# An antibody interface with a Cupriavidus DUF2622 protein

The target is a DUF2622 domain-containing protein from Cupriavidus, possibly just one of its domains.

Target sequence: MQYLARITIHNGTYLEYEALHQRMHAIGFVRVIRAANGVRYSLPDATYVGERFEAVAAVQQLVANQAKQAAPMRGTPQVFVCDYNLAAWSGLPVAK

The binder is an antibody Fv, numbered sequentially along each chain.

Starting design: VH: EVKLEESGGGLVQPGGSMKLSCAASGFTFSSYTMDWVRQSPEKGLEWVAEIGSKNLDYAIHYAESVKGRFTVSRDDSKSSVYLQMNSLRAEDTGIYYCSGNQFQYWGQGTLVTVSA VL: QVVLTQSPGIMSASPGEKVTITCSASSSVLFVYWFQQKPGTSPKLWIYSTSNLKSGVPARFRGSGSGTSYSLTISRMEAEDAATYYCQQDDDLPITFGGGTKLEIK

A model of the two together, with the target as the first chain:
Amino acid sequence: MQYLARITIHNGTYLEYEALHQRMHAIGFVRVIRAANGVRYSLPDATYVGERFEAVAAVQQLVANQAKQAAPMRGTPQVFVCDYNLAAWSGLPVAK
Amino acid sequence: EVKLEESGGGLVQPGGSMKLSCAASGFTFSSYTMDWVRQSPEKGLEWVAEIGSKNLDYAIHYAESVKGRFTVSRDDSKSSVYLQMNSLRAEDTGIYYCSGNQFQYWGQGTLVTVSA
Amino acid sequence: QVVLTQSPGIMSASPGEKVTITCSASSSVLFVYWFQQKPGTSPKLWIYSTSNLKSGVPARFRGSGSGTSYSLTISRMEAEDAATYYCQQDDDLPITFGGGTKLEIK
């Protein structure tokens, strides 16, 4: 299933968000979304898409664990995960 | 109905090179992450490399033991994943499995023997 | 890296016996995955996310645990359960497997 994840680390630093990106990448989540024409776009801050076979509740727990480990000294991170079929967007920059 | 078929294994001397192939059918290959896993009596199952789907921007990861020596790649038009193995060592000996969709699909494996 | 240590390495069980196989992680993980492998075949995903049985897995199998301690339990051993079982973690790279537990029928 395809999942979207949006994460906020309260008062998170640049290095903590970089650690988050690396941890999310390791579990199959990327900050790029591909249009039907093949062009790749950069997703908004701390927004990811990924492909996991587990149900949404398990995927949310996995993502929340990564966020907690990226910034263990922060409070509880905000972690939203949903599955999706179709996505649409505007204002996203073309990914490099 | 899902099939993964590895090929390209055999005998090779230390320092040599070998390329493994895995042909997939029965599923939408471009939608799934693919992994290489090897198995030996000494180490059991050992993850080797991973390459993400097209939508994951073909993200690549390697086990530390093979980093710099092995290259994983895929060709979605041929529904195939590859493992280029260079600078082979005796400890690389084992059965190499192609696996897909978070280890839900497995091929039969291909034997790689690295021996003088 | 997370090292998974399985115990025992080899065991035998009579039909109807309860079997417990353990998987100990060197650091905390969220989930453990279990694979069954019979001689001459490739591994099969058996239990995912610690406790969920893969489709077609008999209800006598159970996965449990948290943190650094996980187990696979068979409530009543059957002859067809003889196999090698591997645990896996997928929380952190590198992906790692346990050393395996060979389960034999008496």

The site spans a helical face (Ala58, Gln61, Leu62, Asn65, Gln66), neighbouring helical residues His25 and Ala26, strands bearing Arg34, Arg40, Glu51 and Arg52, and a loop carrying Phe53 and Glu54. Binder residues are marked heavy or light; all others are the target's.

All structures and outcomes here are computational predictions, not experimental measurements. Each mutant is built from and compared with the best design so far, the parent.

## The helical face and the Phe53 loop

The first mutant combines light p.Phe31Asp and light p.Asp91Glu, and its predicted affinity is much lower. In the parent, light Phe31 rests on Ala58 and the light Asp91 backbone hydrogen-bonds to Gln66. The mutant has no reliable pose. Putting a charge against alanine is a plausible cost, though the replacements cannot be separated.

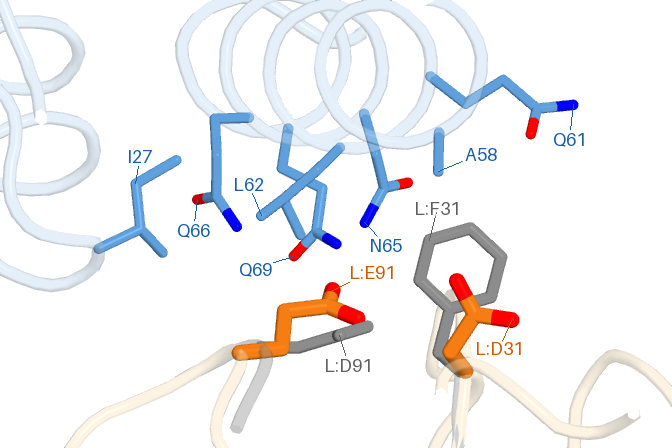
Light p.Phe31Asp and p.Asp91Glu are overlaid on the parent's pose near Ala58 and Gln66, with old side chains gray, new ones orange and target residues blue. Only one of the repeated predictions is pictured each time, with dashes for its possible hydrogen bonds; some don't hold up in repeat predictions, and the text doesn't count them.

With heavy p.Asp57Glu and light p.Leu30Asp, predicted affinity falls sharply, and the model cannot place the binder confidently. Heavy Asp57 forms salt bridges with Arg34 and Arg40, while light Leu30 lies against Gln61, Leu62 and Asn65. Lengthening the acid may disturb the former, and charging the leucine position the latter.

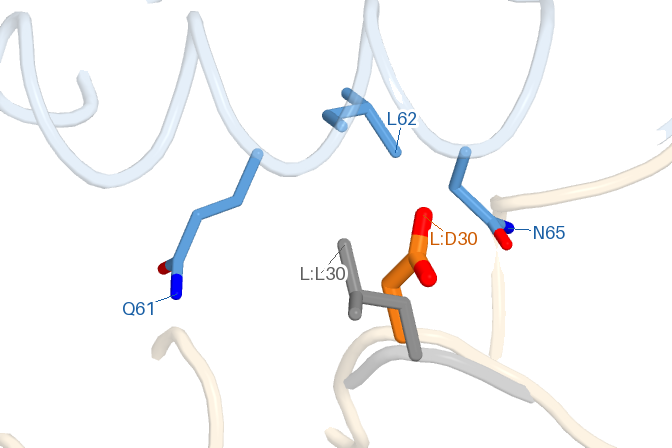
Light p.Leu30Asp is overlaid on the parent's pose beside Gln61, Leu62 and Asn65.

Heavy p.Ser31Glu with heavy p.Gln104Ala gives a much lower predicted affinity. Heavy position 31 only grazes Glu51 before and after, but the alanine gives up most of the glutamine's contact with Phe53. Heavy His61 also loses its hydrogen bond and packing with His25, suggesting a wider disturbance.

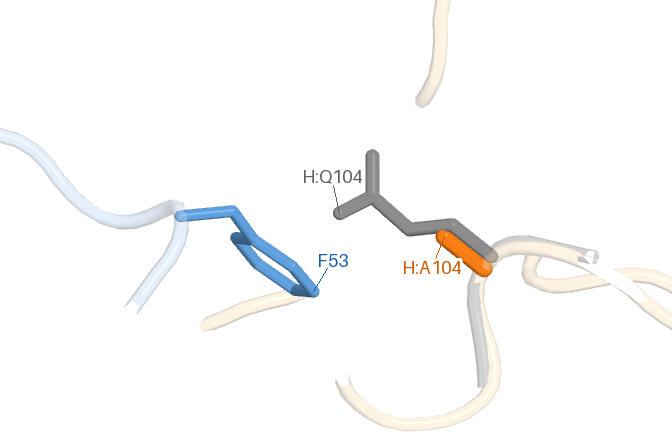
Heavy p.Gln104Ala is shown with Phe53.

Pairing heavy p.Gln102Met with heavy p.Gln104Ala also lowers predicted affinity greatly, leaving the pose uncertain. Heavy Gln102 lies against Arg52 and Phe53 and hydrogen-bonds to the Phe53 backbone and Glu54. Methionine lacks the amide for those bonds, and the alanine probably weakens packing on the same loop.

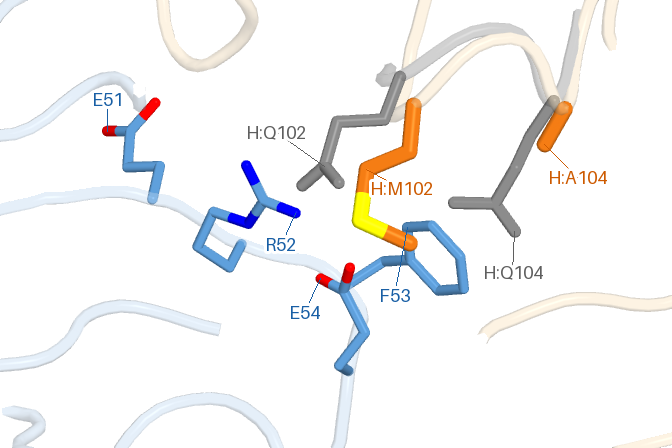
Heavy p.Gln102Met and p.Gln104Ala are overlaid on the parent's pose beside Arg52, Phe53 and Glu54.

For light p.Ser49Phe alone, predicted affinity is far lower and no dependable pose emerges. The serine just brushes Glu54 and Ala58, and the gap may be too small for a ring.

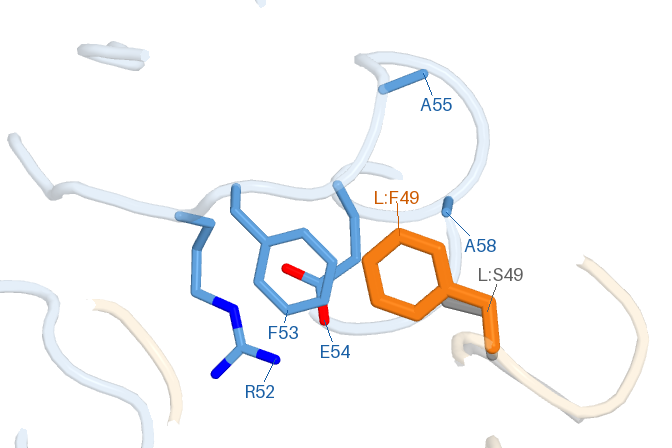
Light p.Ser49Phe is overlaid on the parent's pose near Glu54 and Ala58.

Light p.Phe31His likewise brings a large fall in predicted affinity, with no settled pose. Histidine keeps a ring but is smaller and more polar. Together with the aspartate mutant, this suggests that Ala58 needs a hydrophobic partner.

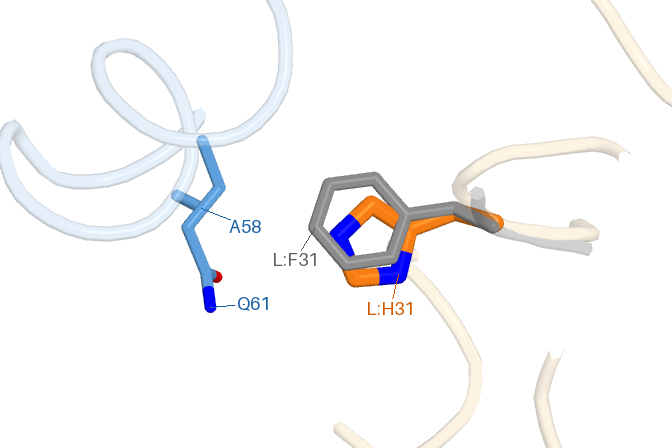
Light p.Phe31His is overlaid on the parent's pose beside Ala58 and Gln61.

## CDR-H2 and the light-chain contacts

Heavy p.Lys54Glu leaves predicted affinity essentially unchanged. Like lysine, glutamate lies against Arg34, adding a backbone hydrogen bond but no salt bridge. Elsewhere, heavy Asn55 bonds to Glu51 and heavy Asp57 reaches Val32. Charge seems to matter little here, and the starting design remains the parent.

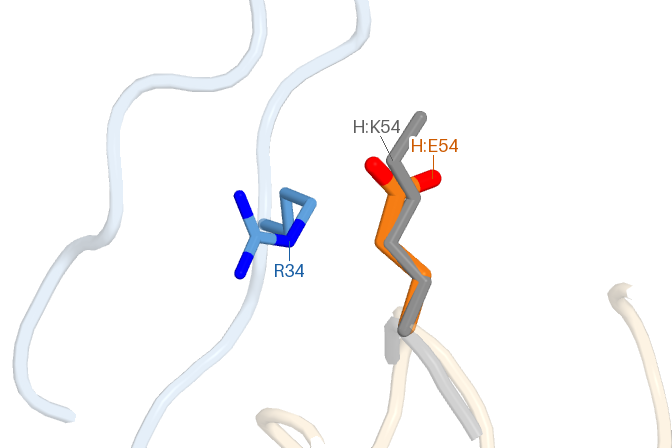
Heavy p.Lys54Glu is shown with Arg34.

Heavy p.Asn55Leu and light p.Leu30Ile together raise predicted affinity. The asparagine only skims the strands, whereas leucine packs against Gln2, Gly50 and Glu51. The isoleucine retains contact with Gln61, Leu62 and Asn65. Heavy Asp57 gains Val32, while heavy Ser53 loses its bond to Glu51. Fuller strand packing is a plausible cause, though neither replacement is tested alone. This mutant becomes the parent.

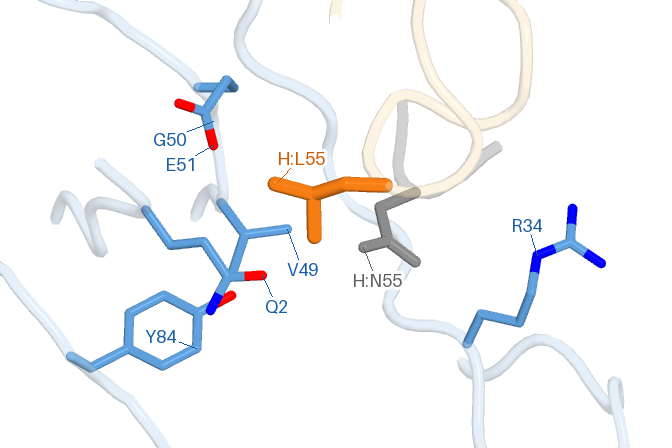
Heavy p.Asn55Leu is shown with Gln2, Gly50 and Glu51.

With light p.Ser49Thr and light p.Asp91Glu, predicted affinity is higher. Threonine turns a glancing contact with Glu54 into packing, perhaps because a methyl group fits where a ring does not. The glutamate preserves the parent's hydrogen bonds to Asn65 and, through its backbone, Gln66. Light Phe31 gains Leu62, although packing on Val32 and His25 is lost. Both replacements are carried forward, and their tolerance here points to light Asp31 as the first mutant's likelier problem.

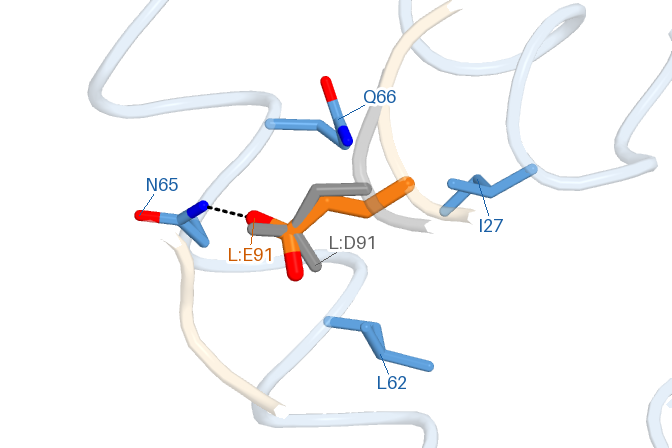
Light p.Asp91Glu is shown with Leu62, Asn65 and Gln66.

Heavy p.Leu56Thr with heavy p.Gln102Glu yields far lower predicted affinity and no trustworthy pose. Threonine shortens a side chain that covers Gly28, Val30 and Gly50. Glutamate swaps a hydrogen-bond donor for a negative charge beside Glu54, which may repel it.

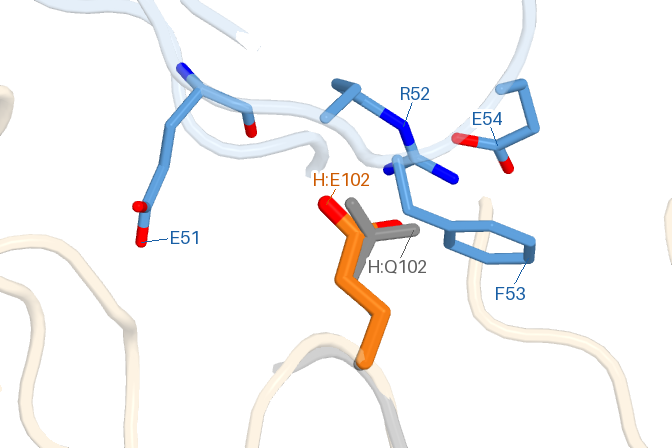
Heavy p.Gln102Glu is overlaid on the parent's pose near Arg52, Phe53 and Glu54.

## The charged strands and the Ala26 edge

Predicted affinity is lower for heavy p.Ser53Arg with heavy p.Tyr58Trp. Arginine turns a faint contact with Glu51 into a salt bridge, while tryptophan, like tyrosine, scarcely meets Arg34. However, heavy Leu55 loses Gly50 and Glu51, and heavy Leu56 trades Gly28 for Val49. The added bulk may displace useful packing.

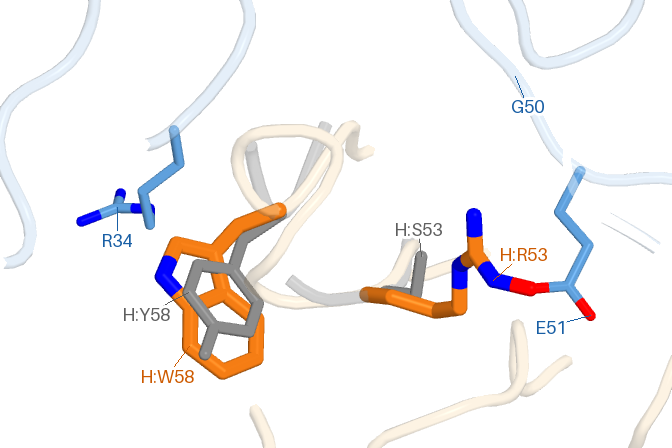
Heavy p.Ser53Arg and p.Tyr58Trp are shown with Arg34, Gly50 and Glu51.

Heavy p.Asp57Trp and light p.Leu93Tyr reduce predicted affinity steeply. Tryptophan lies against Arg34 and Arg40 but cannot keep the aspartate's salt bridges, a likely cost. Tyrosine maintains the leucine's contact with Ala26, and heavy Leu56 loses Val30.

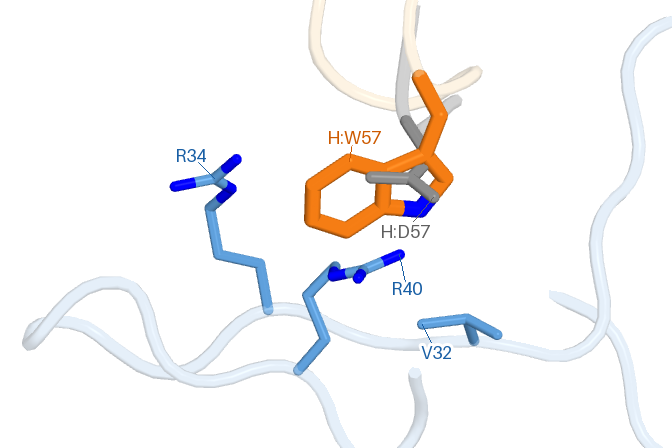
Heavy p.Asp57Trp is shown with Val32, Arg34 and Arg40.

Combining heavy p.Lys54Arg with light p.Tyr33Lys lowers predicted affinity. The arginine still contacts Arg34, now with like charges close together. The lysine keeps the tyrosine's contact with Phe53 but lacks its bond to Glu54 and approaches positive Arg52. Heavy Gln102 also exchanges its Glu54 bond for one to the Glu51 backbone. Repulsion and lost bonding may both contribute.

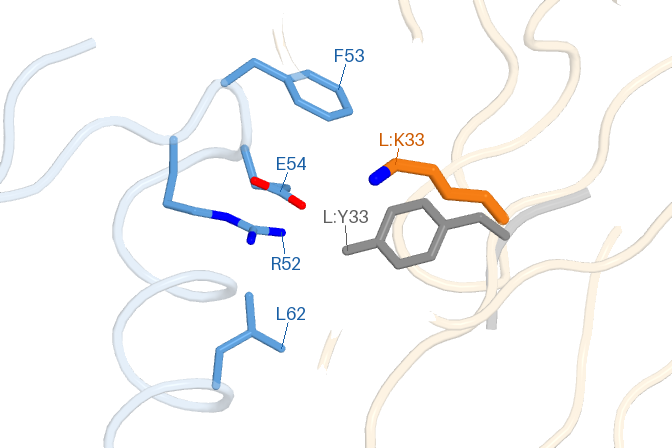
Light p.Tyr33Lys is shown with Arg52, Phe53 and Glu54.

The mutant carrying heavy p.Tyr58Phe and light p.Leu93Tyr has lower predicted affinity. Heavy position 58 remains marginal to Arg34, and light position 93 still rests on Ala26. The contacts do not explain the decline.

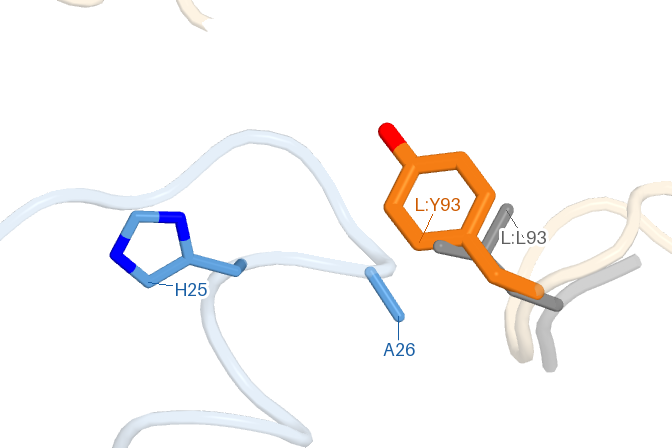
Light p.Leu93Tyr is shown with His25 and Ala26.

## The heavy loops around Glu51 and Arg34

Heavy p.Leu56Arg on its own gives higher predicted affinity. Arginine keeps the leucine's Gly28 contact and gives up Val30 and Gly50 to reach Glu51, forming a salt bridge and a hydrogen bond to its backbone. Heavy Ser53 regains Glu51, heavy Tyr58 settles against Arg34, and heavy His61 returns to His25. These gains apparently outweigh the arginine's proximity to Arg52 and the loss of light Asp90's salt bridge with that residue. This mutant becomes the parent.

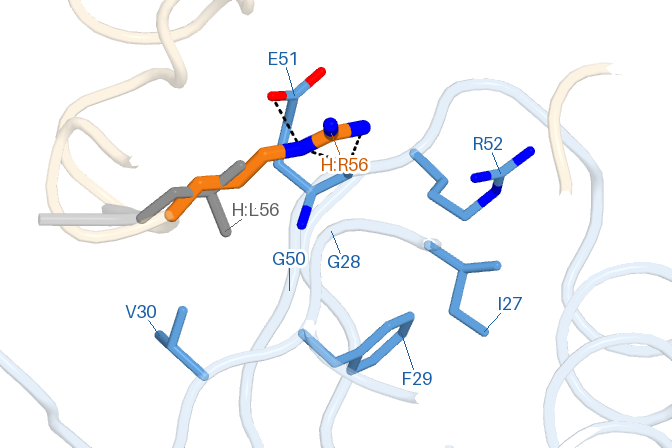
Heavy p.Leu56Arg is shown with Gly28, Glu51 and Arg52.

Heavy p.Ser53Arg with heavy p.Gln104Val has much lower predicted affinity, and its pose is unresolved. The serine bonds to Glu51, where another arginine may crowd heavy Arg56. Valine may also be too short to reproduce the glutamine's packing on Phe53.

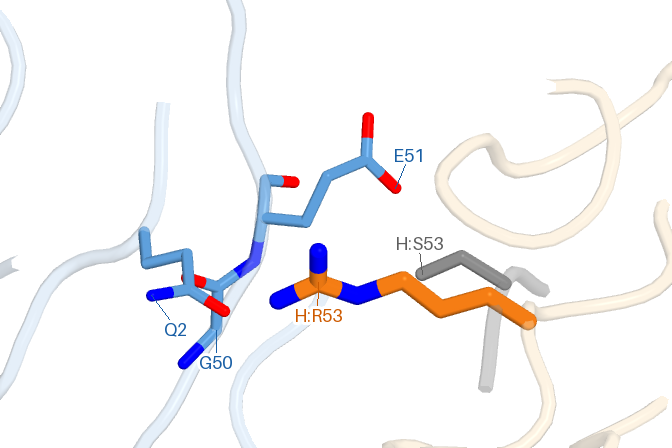
Heavy p.Ser53Arg is overlaid on the parent's pose near Gln2, Gly50 and Glu51.

With heavy p.Tyr32Leu and heavy p.Tyr58Asp, predicted affinity drops substantially. Heavy position 32 stays marginal to Glu51, while the aspartate abandons the tyrosine's packing on Arg34 without forming any stable contact. Heavy Thr33 loses its bonds to Glu51, and heavy Leu55 loses Val49. Gains elsewhere, including light Asp90's restored salt bridge to Arg52, apparently fail to compensate.

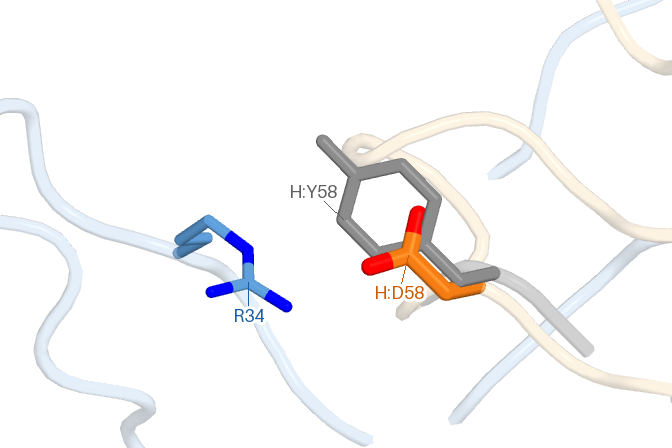
Heavy p.Tyr58Asp is shown with Arg34.

## The complete interface

The best design carries heavy p.Asn55Leu and p.Leu56Arg with light p.Leu30Ile, p.Ser49Thr and p.Asp91Glu. Its predicted affinity is much higher than the starting design's, and its interface is confidently modelled.

Final design: VH: EVKLEESGGGLVQPGGSMKLSCAASGFTFSSYTMDWVRQSPEKGLEWVAEIGSKLRDYAIHYAESVKGRFTVSRDDSKSSVYLQMNSLRAEDTGIYYCSGNQFQYWGQGTLVTVSA VL: QVVLTQSPGIMSASPGEKVTITCSASSSVIFVYWFQQKPGTSPKLWIYTTSNLKSGVPARFRGSGSGTSYSLTISRMEAEDAATYYCQQDEDLPITFGGGTKLEIK

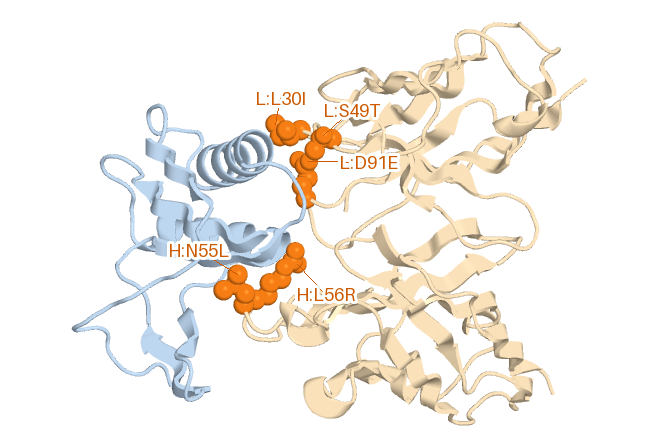
The final complex shows the target in pale blue, the binder in pale orange and the side chains changed from the start as orange spheres.

On the strands, the predictions favor arginine at heavy 56 to pair with Glu51, supported by small hydroxyl residues at heavy 33 and 53 and leucine packing at heavy 55. Arg34 and Arg40 appear best served by aspartate at heavy 57, with tyrosine beside it at heavy 58.

The Phe53 loop is matched by glutamines at heavy 102 and 104, tyrosine at light 33 and a small side chain, such as threonine, at light 49. The helical face suits a hydrophobic ring at light 31 and an aliphatic residue at light 30, with glutamate accommodated at light 91.

The clearest predicted liabilities, each tested alone, are histidine at light 31 and phenylalanine at light 49. Paired replacements argue less directly against acids at light 30 and 31, shortening heavy 104, removing the amide at heavy 102, and placing arginine at heavy 53 or tyrosine at light 93. A salt bridge appears to help when the surrounding interface can accommodate it.